# Reading an Antibody Interface on a Listeria ABM Domain, One Substitution at a Time

The target is the ABM domain-containing protein from Listeria, and the binder is an antibody Fv with a heavy and a light chain.

Target sequence: MLHIEAKVQVKPDLVEAFLAEVNLVIQGSLLEAGNHGYELVRSVKNSNTFYILEKWADEEAIQFHNGTDHYKHFKKNVPAFLAAPIEVALLAPVKR

Starting binder, heavy then light chain: VH: QVQLVQSGAEVKETGESLNISCKVSGNSFTDGSISWVRQMPGNGLEWMGRIYPRDSGTNYRPSFQGHVTISADKSTSTAYLQWRSLKASDTAMYYCARMISRYDEEEGLFIFHDIWGQGTMVTVSS VL: EIVMTQSPLTLPVTPGAPASISCRSSQSLVYIFGRSSLDWYLQKPGQSPQLLIYLASNRASGVPDRFSGSGSGTDFTLKISRVEAEDVGVYYCMQSGKYRDFGQGTRLEIK

Predicted complex (target, then binder):
């Protein structure tokens, strides 16, 4: 199980357009064979800052995701909404 | 140690159905995907598709979409490659394979290793 | 789908000599974290394929250090510093993006 956290800072006047666009990539991503979760959450402290929280079976599943039409569409269109570059972290579970 | 053990060689006629199997030993069946790879006589390797046994999700190379079905049975730890109607061009060696990747915290990198079945020879006569 | 082109297709080598195999992809294989999703496999006579190199340059467990991979983007190379008899077989490059696409294979022979 691998996790991705993508921090997305959105221009205040483009938030509704961003929410419509991100819904498309969420819907497509949830149907992918190796996906275990794909959700948008909002910063409590800054209402124009969002996080996309993703769960993937393995690195192979992430590589497949990057080649999908719904991801490519999102990657092409999302820059217009951004107040800052997207910050992406690849995360592994902590062993106990 | 994990092994992928495939079903035995098959001799079939054009138009017949076929189901070949790939059994995963141990308790790792749902850990990642299982791929099927074709090798036609005298030719190279050709990836056909994969299945994630955890949720039965599949990805197919477009040229194989609709011609074969990849499936998994968690209760028997077995993946399958199925044809509804064989063609003479389906004559080939078929491998199942698994790529395992894990993050190594000490090295700060991913470590890959692979496991392949022994192959199943399928001969289709017209 | 990504076309993977290997060169040469047949490689006769004197024992102990170096060998080099080229692999070129029809589009960039750079993954979103800056790594190239390019792997190398060896299929020895009568055997299943086995992983040699993953992510362009990482040796798989148990692979001798005479094997090395290099390259990024669209151009990749597998090198064997000193070829041994056990290295005979067919070498494949493979990209692992949306699909998996193998090169045509390079048959290494001892002459």
């Amino acid at each position: 199980m691998l996790h991705i956290e993508a921090k997305v800072q959105v221009k205040p006047d483009l938030v509704e357009a961003f929410l419509a666009e991100v819904n498309l990539v969420i819907q497509g991503s949830l149907l992918e064979a190796g996906n275990h979760g794909y959700e948008l959450v909002r910063s409590v402290k800054n209402s124009n800052t969002f996080y996309i929280l993703e769960k993937w079976a393995d690195e192979e599943a992430i590589q497949f995701h990057n080649g999908t039409d719904h991801y490519k569409h999102f990657k092409k269109n999302v820059p217009a909404f951004l107040a800052a570059p997207i910050e992406v972290a690849l995360l592994a579970p902590v062993k106990r | 140690q994990v092994q992928l053990v495939q079903s035995g060689a098959e001799v079939k006629e054009t138009g017949e159905s076929l189901n070949i199997s790939c059994k995963v030993s141990g308790n790792s069946f749902t850990d990642g995907s299982i791929s099927w790879v074709r090798q036609m006589p005298g030719n190279g390797l050709e990836w056909m598709g994969r299945i994630y046994p955890r949720d039965s999700g599949t990805n197919y190379r477009p040229s194989f979409q609709g011609h074969v079905t990849i499936s998994a049975d968690k209760s028997t730890s077995t993946a399958y490659l199925q044809w509804r109607s064989l063609k003479a061009s389906d004559t080939a060696m078929y491998y199942c394979a698994r790529m395992i990747s894990r993050y190594d915290e000490e090295e700060g990198l991913f470590i890959f290793h692979d496991i392949w079945g022994q192959g199943t020879m399928v001969t289709v006569s017209s | 789908e990504i076309v993977m082109t290997q060169s040469p297709l047949t490689l006769p080598v004197t024992p102990g000599a170096p060998a080099s195999i080229s692999c070129r992809s029809s589009q960039s294989l750079v993954y979103i974290f800056g790594r190239s999703s390019l792997d190398w496999y060896l299929q020895k006579p009568g055997q299943s394929p086995q992983l040699l190199i993953y992510l362009a340059s990482n040796r798989a467990s148990g692979v001798p250090d005479r094997f090395s991979g290099s390259g990024s983007g669209t151009d990749f190379t597998l090198k064997i510093s000193r070829v041994e008899a056990e290295d005979v077989g067919v070498y494949y490059c493979m990209q692992s993006g949306k699909y998996r696409d193998f090169g045509q294979g390079t048959r290494l022979e001892i002459k």

Residues are numbered sequentially along each chain as shown. Every structure and binding effect below was computed, not measured, so experiments might show something different.

## The target helix from E59 to G67

Step 1 combined three light-chain substitutions: S37T in CDR-L1, L55S in CDR-L2 and K98Y in CDR-L3. S37 had only grazed target Q63, and L55 had brushed E59 and Q63. K98 had packed against F64 and G67. Together, S37T, L55S and K98Y were predicted to weaken binding to the target by a large margin. The parent sequence stayed as it was. The model gave no dependable placement for the new side chains, so the contacts cannot say which change did the harm.

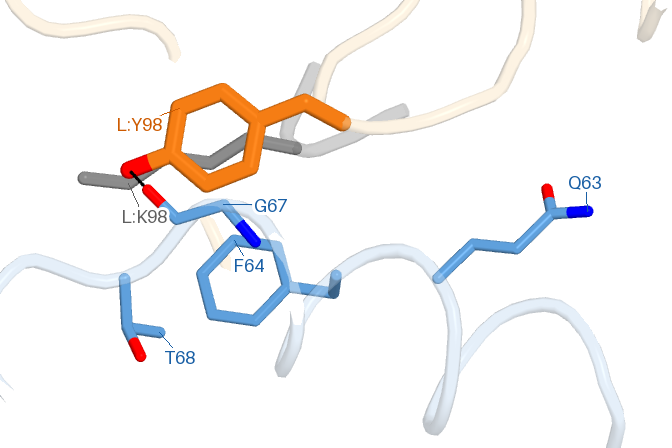
Light-chain K98Y near target Q63, F64, G67 and T68, with the old side chain in gray, the new one in orange and the target's residues in blue. Throughout, dashed lines are the polar contacts of just the one model drawn; the description keeps to bonds found in a majority of the models.

Step 2 moved to heavy-chain CDR-H1 with G32T and S33A. G32 had lightly touched target D58, while S33 had hydrogen-bonded to E60. The pair was expected to weaken the complex with the target greatly, and the parent sequence was kept. No reliable pose emerged. Alanine has no hydroxyl with which to replace the bond to E60, which may have contributed, but the two changes were never separated.

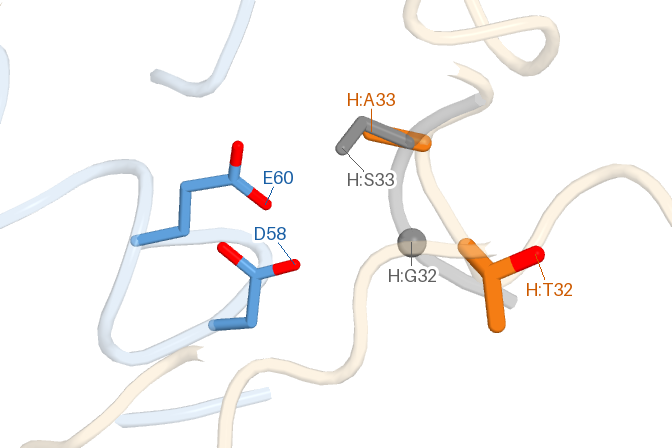
Heavy-chain S33A and G32T, laid onto the earlier design's pose, near target D58 and E60.

Step 3 placed I32P and R35I in light-chain CDR-L1. I32 had skimmed target N66 and Y71, and R35 had made no steady contact. Should the binder carry both, the prediction was that its affinity for the target would fall, so neither was kept. P32 now packed on N66 and I35 grazed E59, but light-chain K98 no longer packed on G67. That loss in the neighboring loop may have outweighed the small local gains.

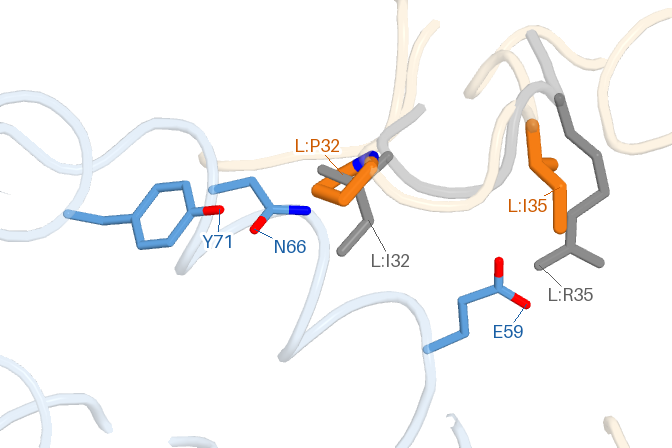
Light-chain I32P and R35I near target E59, N66 and Y71.

Step 4 also fell in CDR-L1, with light-chain Y31E and I32F. Y31 had packed on target E59, I62, Q63 and N66 and hydrogen-bonded to the backbone of Q63. I32 had only brushed N66 and Y71. With this pair, binding was predicted to improve, and both substitutions entered the parent sequence. E31 packed on Q63 but sat close to E59, which carries the same charge, so the gain is hard to credit to that contact. F32 packed on Y71, where a ring against a ring is a plausible benefit.

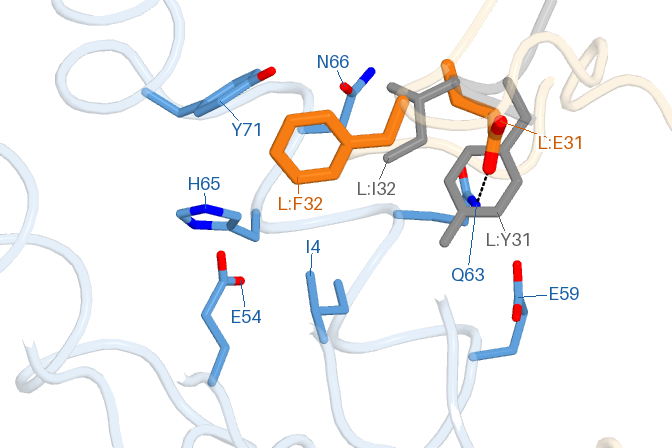
Light-chain Y31E and I32F near target residues including E59, Q63, N66 and Y71.

Step 5 paired heavy-chain M99L in CDR-H3 with light-chain R100L in CDR-L3. M99 had barely met target E60, whereas R100 had packed on E60 and formed a salt bridge with it. For this variant, predicted affinity decreased sharply relative to the parent sequence, which was retained. Neither new side chain could be placed with confidence. Leucine has no charge to offer E60, a likely part of the loss.

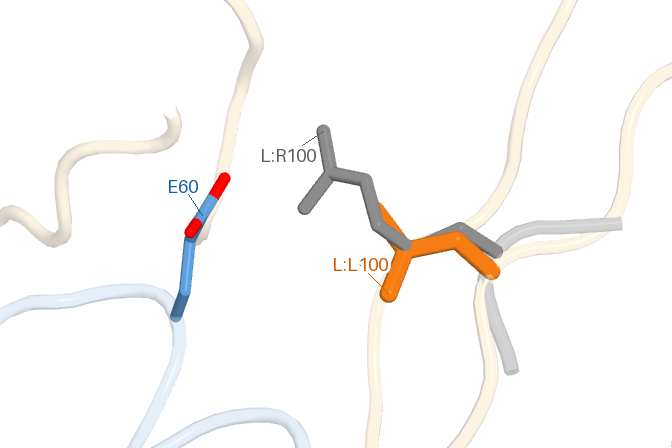
Light-chain R100L, laid onto the earlier design's pose, near target E60.

## Heavy-chain CDR-H2 and the charge at E60

Step 6 introduced heavy-chain Y52H and R54V. Y52 had packed on target A33, G34, A57, D58 and A61, with hydrogen bonds to D58 and to the backbone of A61. R54 had packed on H36. The pair was evaluated for its effect on binding to the target, and the predicted call was strongly unfavorable. The parent sequence stood. No trustworthy pose was found, but histidine is smaller than tyrosine and may not have covered so broad a patch.

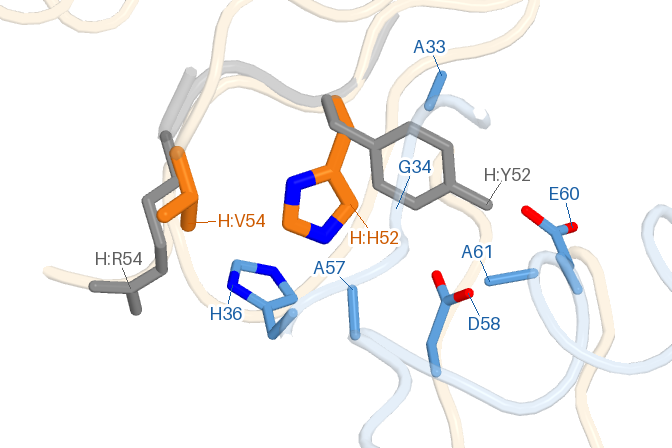
Heavy-chain Y52H and R54V, laid onto the earlier design's pose, near target A33, G34, H36, A57, D58, E60 and A61.

Step 7 tested heavy-chain Y52L and D55L with light-chain V30I. Y52 still had the broad contacts just described. D55 had lightly touched target H36, and V30 had done the same with N66. The three together were predicted to weaken binding to the target severely, and none was carried forward. The model again left the new side chains unresolved. Leucine cannot form tyrosine's side-chain hydrogen bonds, a probable contributor.

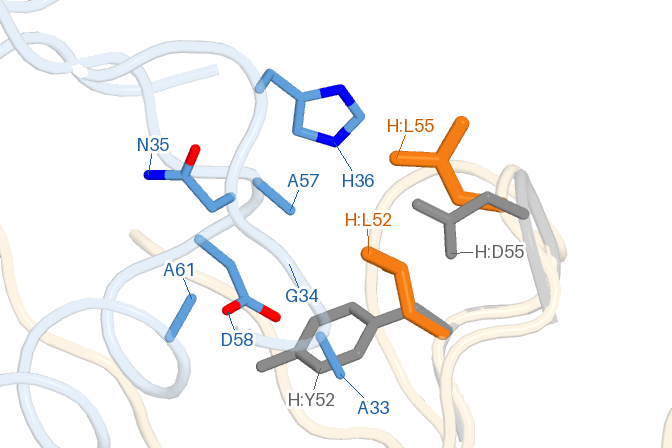
Heavy-chain Y52L and D55L, laid onto the earlier design's pose, near target residues including A33, G34, H36, A57 and D58.

Step 8 returned to the light chain with S37G and R100E. S37 now hydrogen-bonded to target Q63, and R100 kept its salt bridge and packing with E60. The combination was expected to weaken the complex with the target by a wide margin, leaving the parent sequence in place. The new contacts were too uncertain to read. Glutamate at position 100 would bring a negative charge toward negative E60, so repulsion is a reasonable inference.

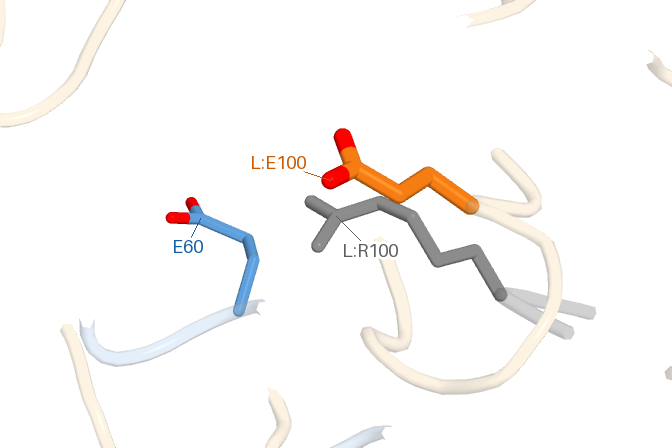
Light-chain R100E near target E60.

Step 9 changed R50L and N59P in heavy-chain CDR-H2. R50 had held a salt bridge with target E60, and N59 had packed on F64. Should the binder carry these two, its affinity for the target was predicted to fall steeply, and the parent sequence was unchanged. No firm placement was available for either residue. Losing the positive charge opposite E60 probably mattered, though the proline may have mattered too.

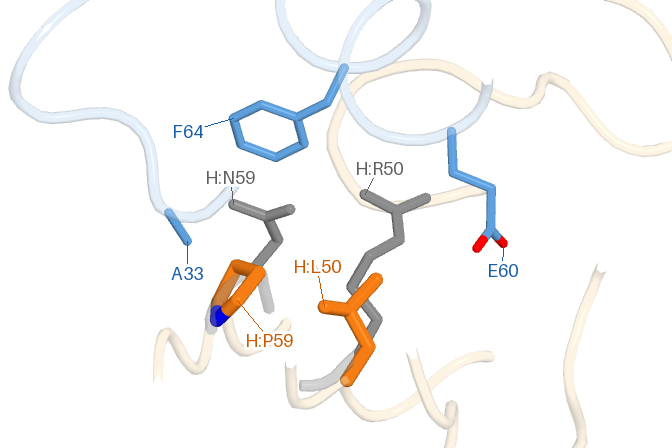
Heavy-chain N59P and R50L near target A33, E60 and F64.

## The light-chain CDR-L1 loop and its neighbors

Step 10 combined light-chain E31Y and F32I with A56V in CDR-L2. E31 had packed on target Q63 near like-charged E59, F32 had packed on Y71, and A56 had touched nothing steadily. With these three, binding was predicted to weaken greatly, so E31 and F32 remained. Y31 only grazed N66, I32 packed on I62 and Q63, and V56 stayed out of contact. Elsewhere, heavy-chain Y52 lost its hydrogen bond to D58, which may help explain the drop.

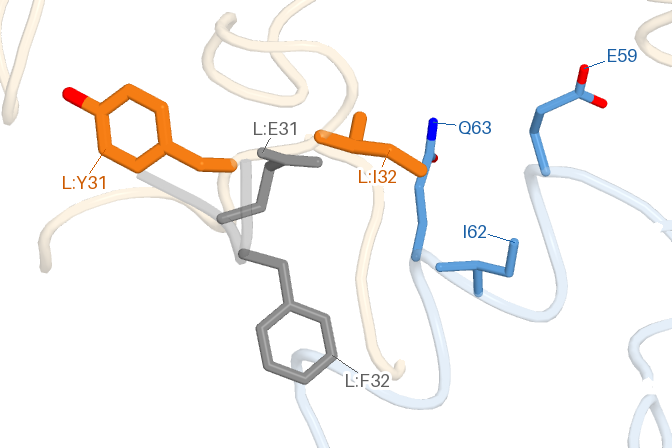
Light-chain F32I and E31Y near target E59, I62 and Q63, with the old binder laid onto the new pose.

Step 11 kept E31Y and F32I but joined them to heavy-chain I34V in CDR-H1, a position without steady target contact. E31 and F32 started from the same contacts as before. Predicted affinity for this variant decreased relative to the parent sequence, which was again retained. V34 remained out of contact, Y31 brushed Q63, and I32 packed on I62. Isoleucine has no ring to set against Y71, a possible reason for the loss.

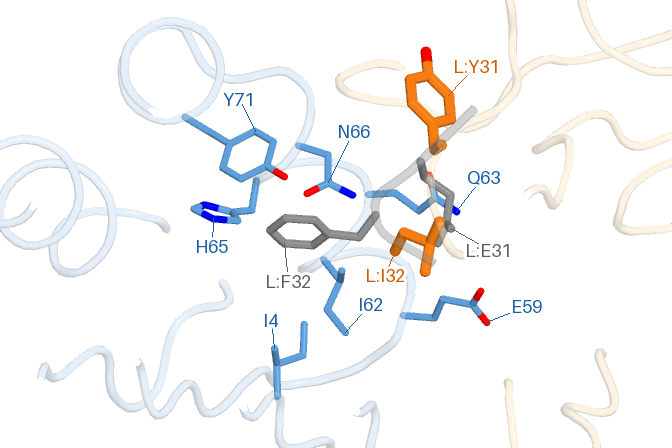
Light-chain F32I and E31Y near target residues including E59, I62, Q63, N66 and Y71.

Step 12 joined heavy-chain R54K to light-chain F33I. R54 had packed on target H36, and F33 on I4, V88, A89 and L90. The pair was evaluated for its effect on binding to the target, and the predicted call was unfavorable, so the parent sequence held. K54 found no steady partner, and I33 packed only on V88. The smaller, ringless side chain covered less of the nonpolar strand surface, one plausible cost alongside the lost H36 contact.

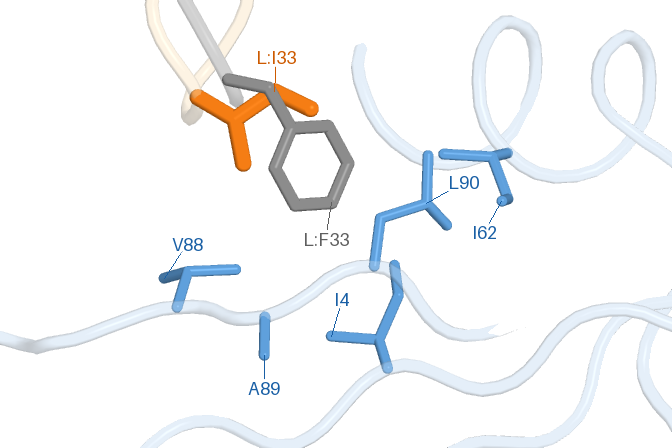
Light-chain F33I near target I4, I62, V88, A89 and L90.

Step 13 brought light-chain F33Y, K98Y and R100K. F33 had the same nonpolar contacts as before, K98 packed on target F64 and G67, and R100 paired with E60. The trio was predicted to weaken binding to the target by a large amount, and was not kept. Y33 packed on V88 and L90 and hydrogen-bonded to the backbones of A89 and L90. Y98 packed on F64, G67 and T68, and K100 retained the salt bridge. These local contacts do not explain the drop; heavy-chain Y52's lost hydrogen bond to D58 may be part of it.

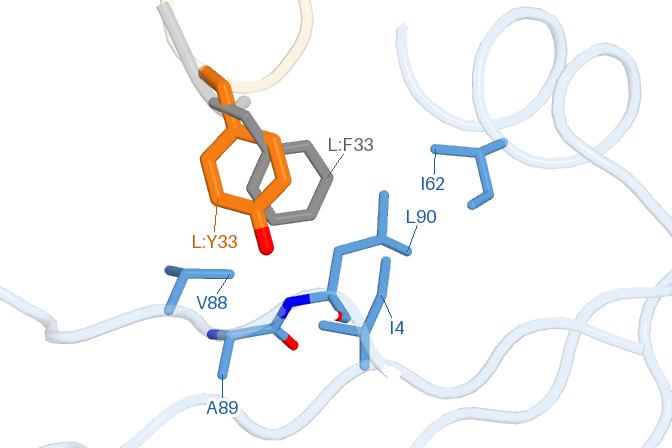
Light-chain F33Y near target I4, I62, V88, A89 and L90.

## Light-chain CDR-L3 alongside CDR-L1

Step 14 paired light-chain V30P with K98L. V30 had merely grazed target N66, while K98 had packed on F64 and G67. The two were expected to strengthen the complex with the target, and both joined the parent sequence. P30 packed on G67, and L98 packed on F64, G67 and T68. Compact, fully nonpolar leucine may suit F64 well, although the proline's share is unknown.

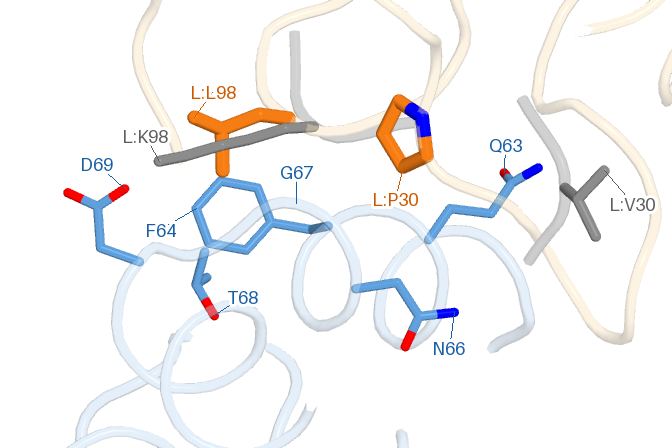
Light-chain K98L and V30P near target residues including Q63, F64, N66, G67 and T68.

Step 15 combined heavy-chain R102E in CDR-H3 with light-chain F33V and S96K. R102 had no steady target contact, F33 packed on I4, V88 and L90, and S96 hydrogen-bonded to Q63. Should the binder carry all three, its affinity for the target was predicted to rise, and they became part of the parent sequence. E102 formed a salt bridge with K95. K96 formed one with E59 and packed on E60, while V33 only skimmed L90. The new opposite-charge pairs are the likeliest source of the gain.

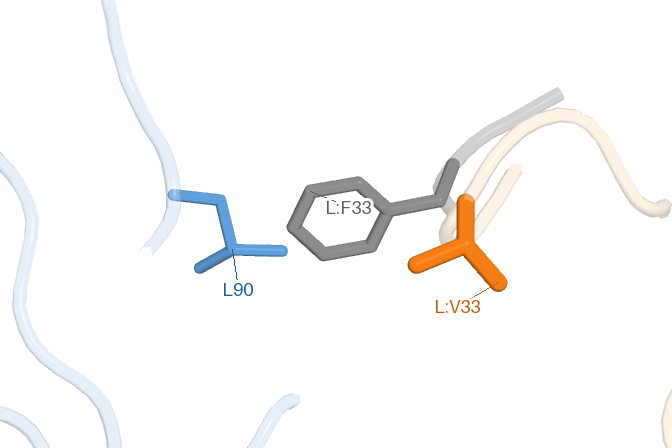
Light-chain F33V near target L90, with the old binder laid onto the new pose.

## Heavy-chain CDR-H2 and CDR-H3

Step 16 made three heavy-chain substitutions: R50K, Y52R and F112I. R50 had its salt bridge with target E60, Y52 its broad packing and two hydrogen bonds, and F112 its packing on E59. With this trio, binding was predicted to weaken drastically, and the parent sequence was left alone. No new contact could be assigned confidently. Lysine preserves the charge at position 50, so the loss of two aromatic side chains is the more natural suspicion.

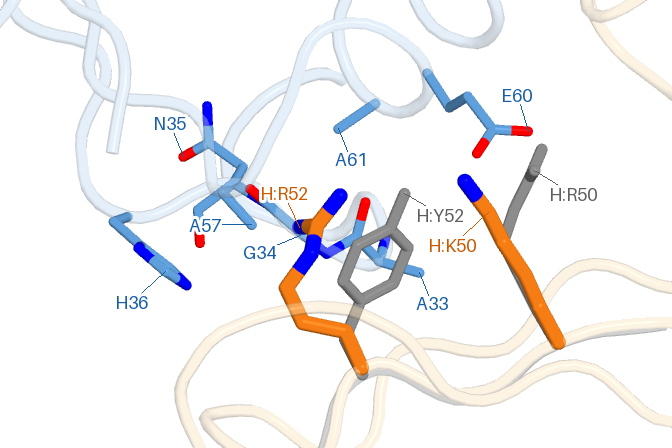
Heavy-chain Y52R and R50K, laid onto the earlier design's pose, near target residues including A33, G34, A57, E60 and A61.

Step 17 placed S101T and F112N in heavy-chain CDR-H3. S101 had lightly touched target E59, and F112 had packed on it. Predicted affinity for this variant decreased relative to the parent sequence, which carried on unchanged. T101 still only brushed E59, while N112 hydrogen-bonded to it. That polar contact apparently did not make up for the phenylalanine's larger packing surface.

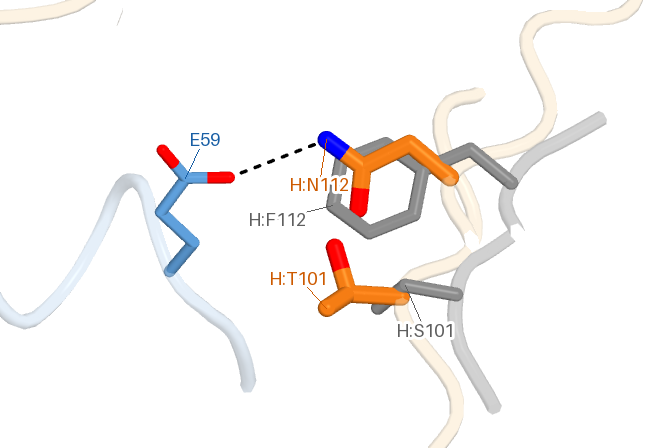
Heavy-chain S101T and F112N near target E59.

Step 18 substituted D55I and T58I in heavy-chain CDR-H2. D55 had hydrogen-bonded to the backbone of target G34, and T58 had grazed A33. The pair was evaluated for its effect on binding to the target, and the predicted call was unfavorable; neither was adopted. I55 lightly touched E32, A33, N35 and H36, and I58 still skimmed A33. Isoleucine's side chain cannot hydrogen-bond, so the lost link to G34 is a likely cause.

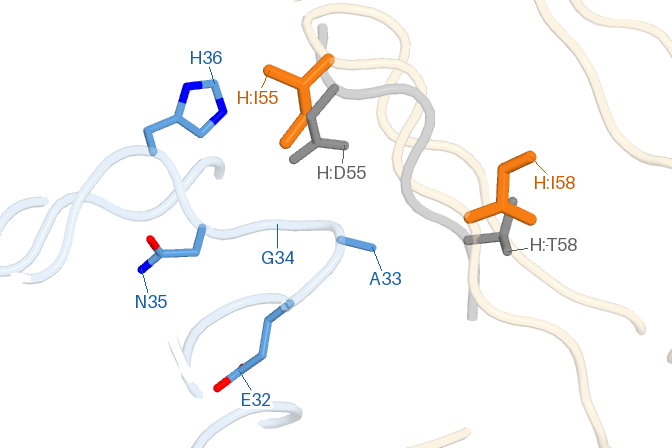
Heavy-chain D55I and T58I near target E32, A33, G34, N35 and H36.

## The resulting interface

The best design overall was the one reached at step 15, predicted to bind far better than the starting binder. It carries heavy-chain R102E and light-chain V30P, Y31E, I32F, F33V, S96K and K98L.

Final binder, heavy then light chain: VH: QVQLVQSGAEVKETGESLNISCKVSGNSFTDGSISWVRQMPGNGLEWMGRIYPRDSGTNYRPSFQGHVTISADKSTSTAYLQWRSLKASDTAMYYCARMISEYDEEEGLFIFHDIWGQGTMVTVSS VL: EIVMTQSPLTLPVTPGAPASISCRSSQSLPEFVGRSSLDWYLQKPGQSPQLLIYLASNRASGVPDRFSGSGSGTDFTLKISRVEAEDVGVYYCMQKGLYRDFGQGTRLEIK

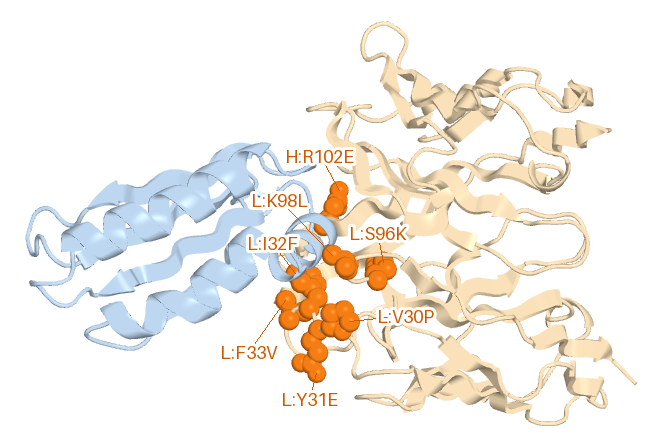
The whole final complex, with the target in pale blue, the binder in pale orange and the side chains that differ from the start as orange spheres.

## What this target wants from a binder

The predictions favor positive charge facing the target's acidic helix start. Heavy-chain R50 and light-chain R100 pair with E60, and light-chain K96 pairs with E59. Replacing either arginine with leucine, or R100 with glutamate, accompanied large predicted losses. Lysine at either position also appeared in losing combinations, so it is not a proven substitute. At the target's other end, K95 calls for the opposite charge, supplied by heavy-chain E102.

Heavy-chain Y52 is best left as tyrosine: histidine, leucine and arginine all came with large predicted losses, though never alone. Nearby, D55 suits the backbone of G34 and R54 suits H36; nonpolar replacements at D55, and valine or lysine at R54, fared poorly in company. Heavy-chain F112 favors a large aromatic side chain against E59, since isoleucine and asparagine both belonged to losing sets.

On the light chain, the predictions favor nonpolar L98 against F64 and G67, and F32, which in the final model packs on L2, E59 and L90. The E31 and F32 pair outperformed tyrosine and isoleucine, but their separate effects remain unknown. Position 33 is less clear: valine came with a gain, isoleucine and tyrosine with losses, all alongside other changes. The main things to avoid are negative charge facing E60, loss of Y52's broad contacts, and trading a well-packed aromatic for a single polar contact.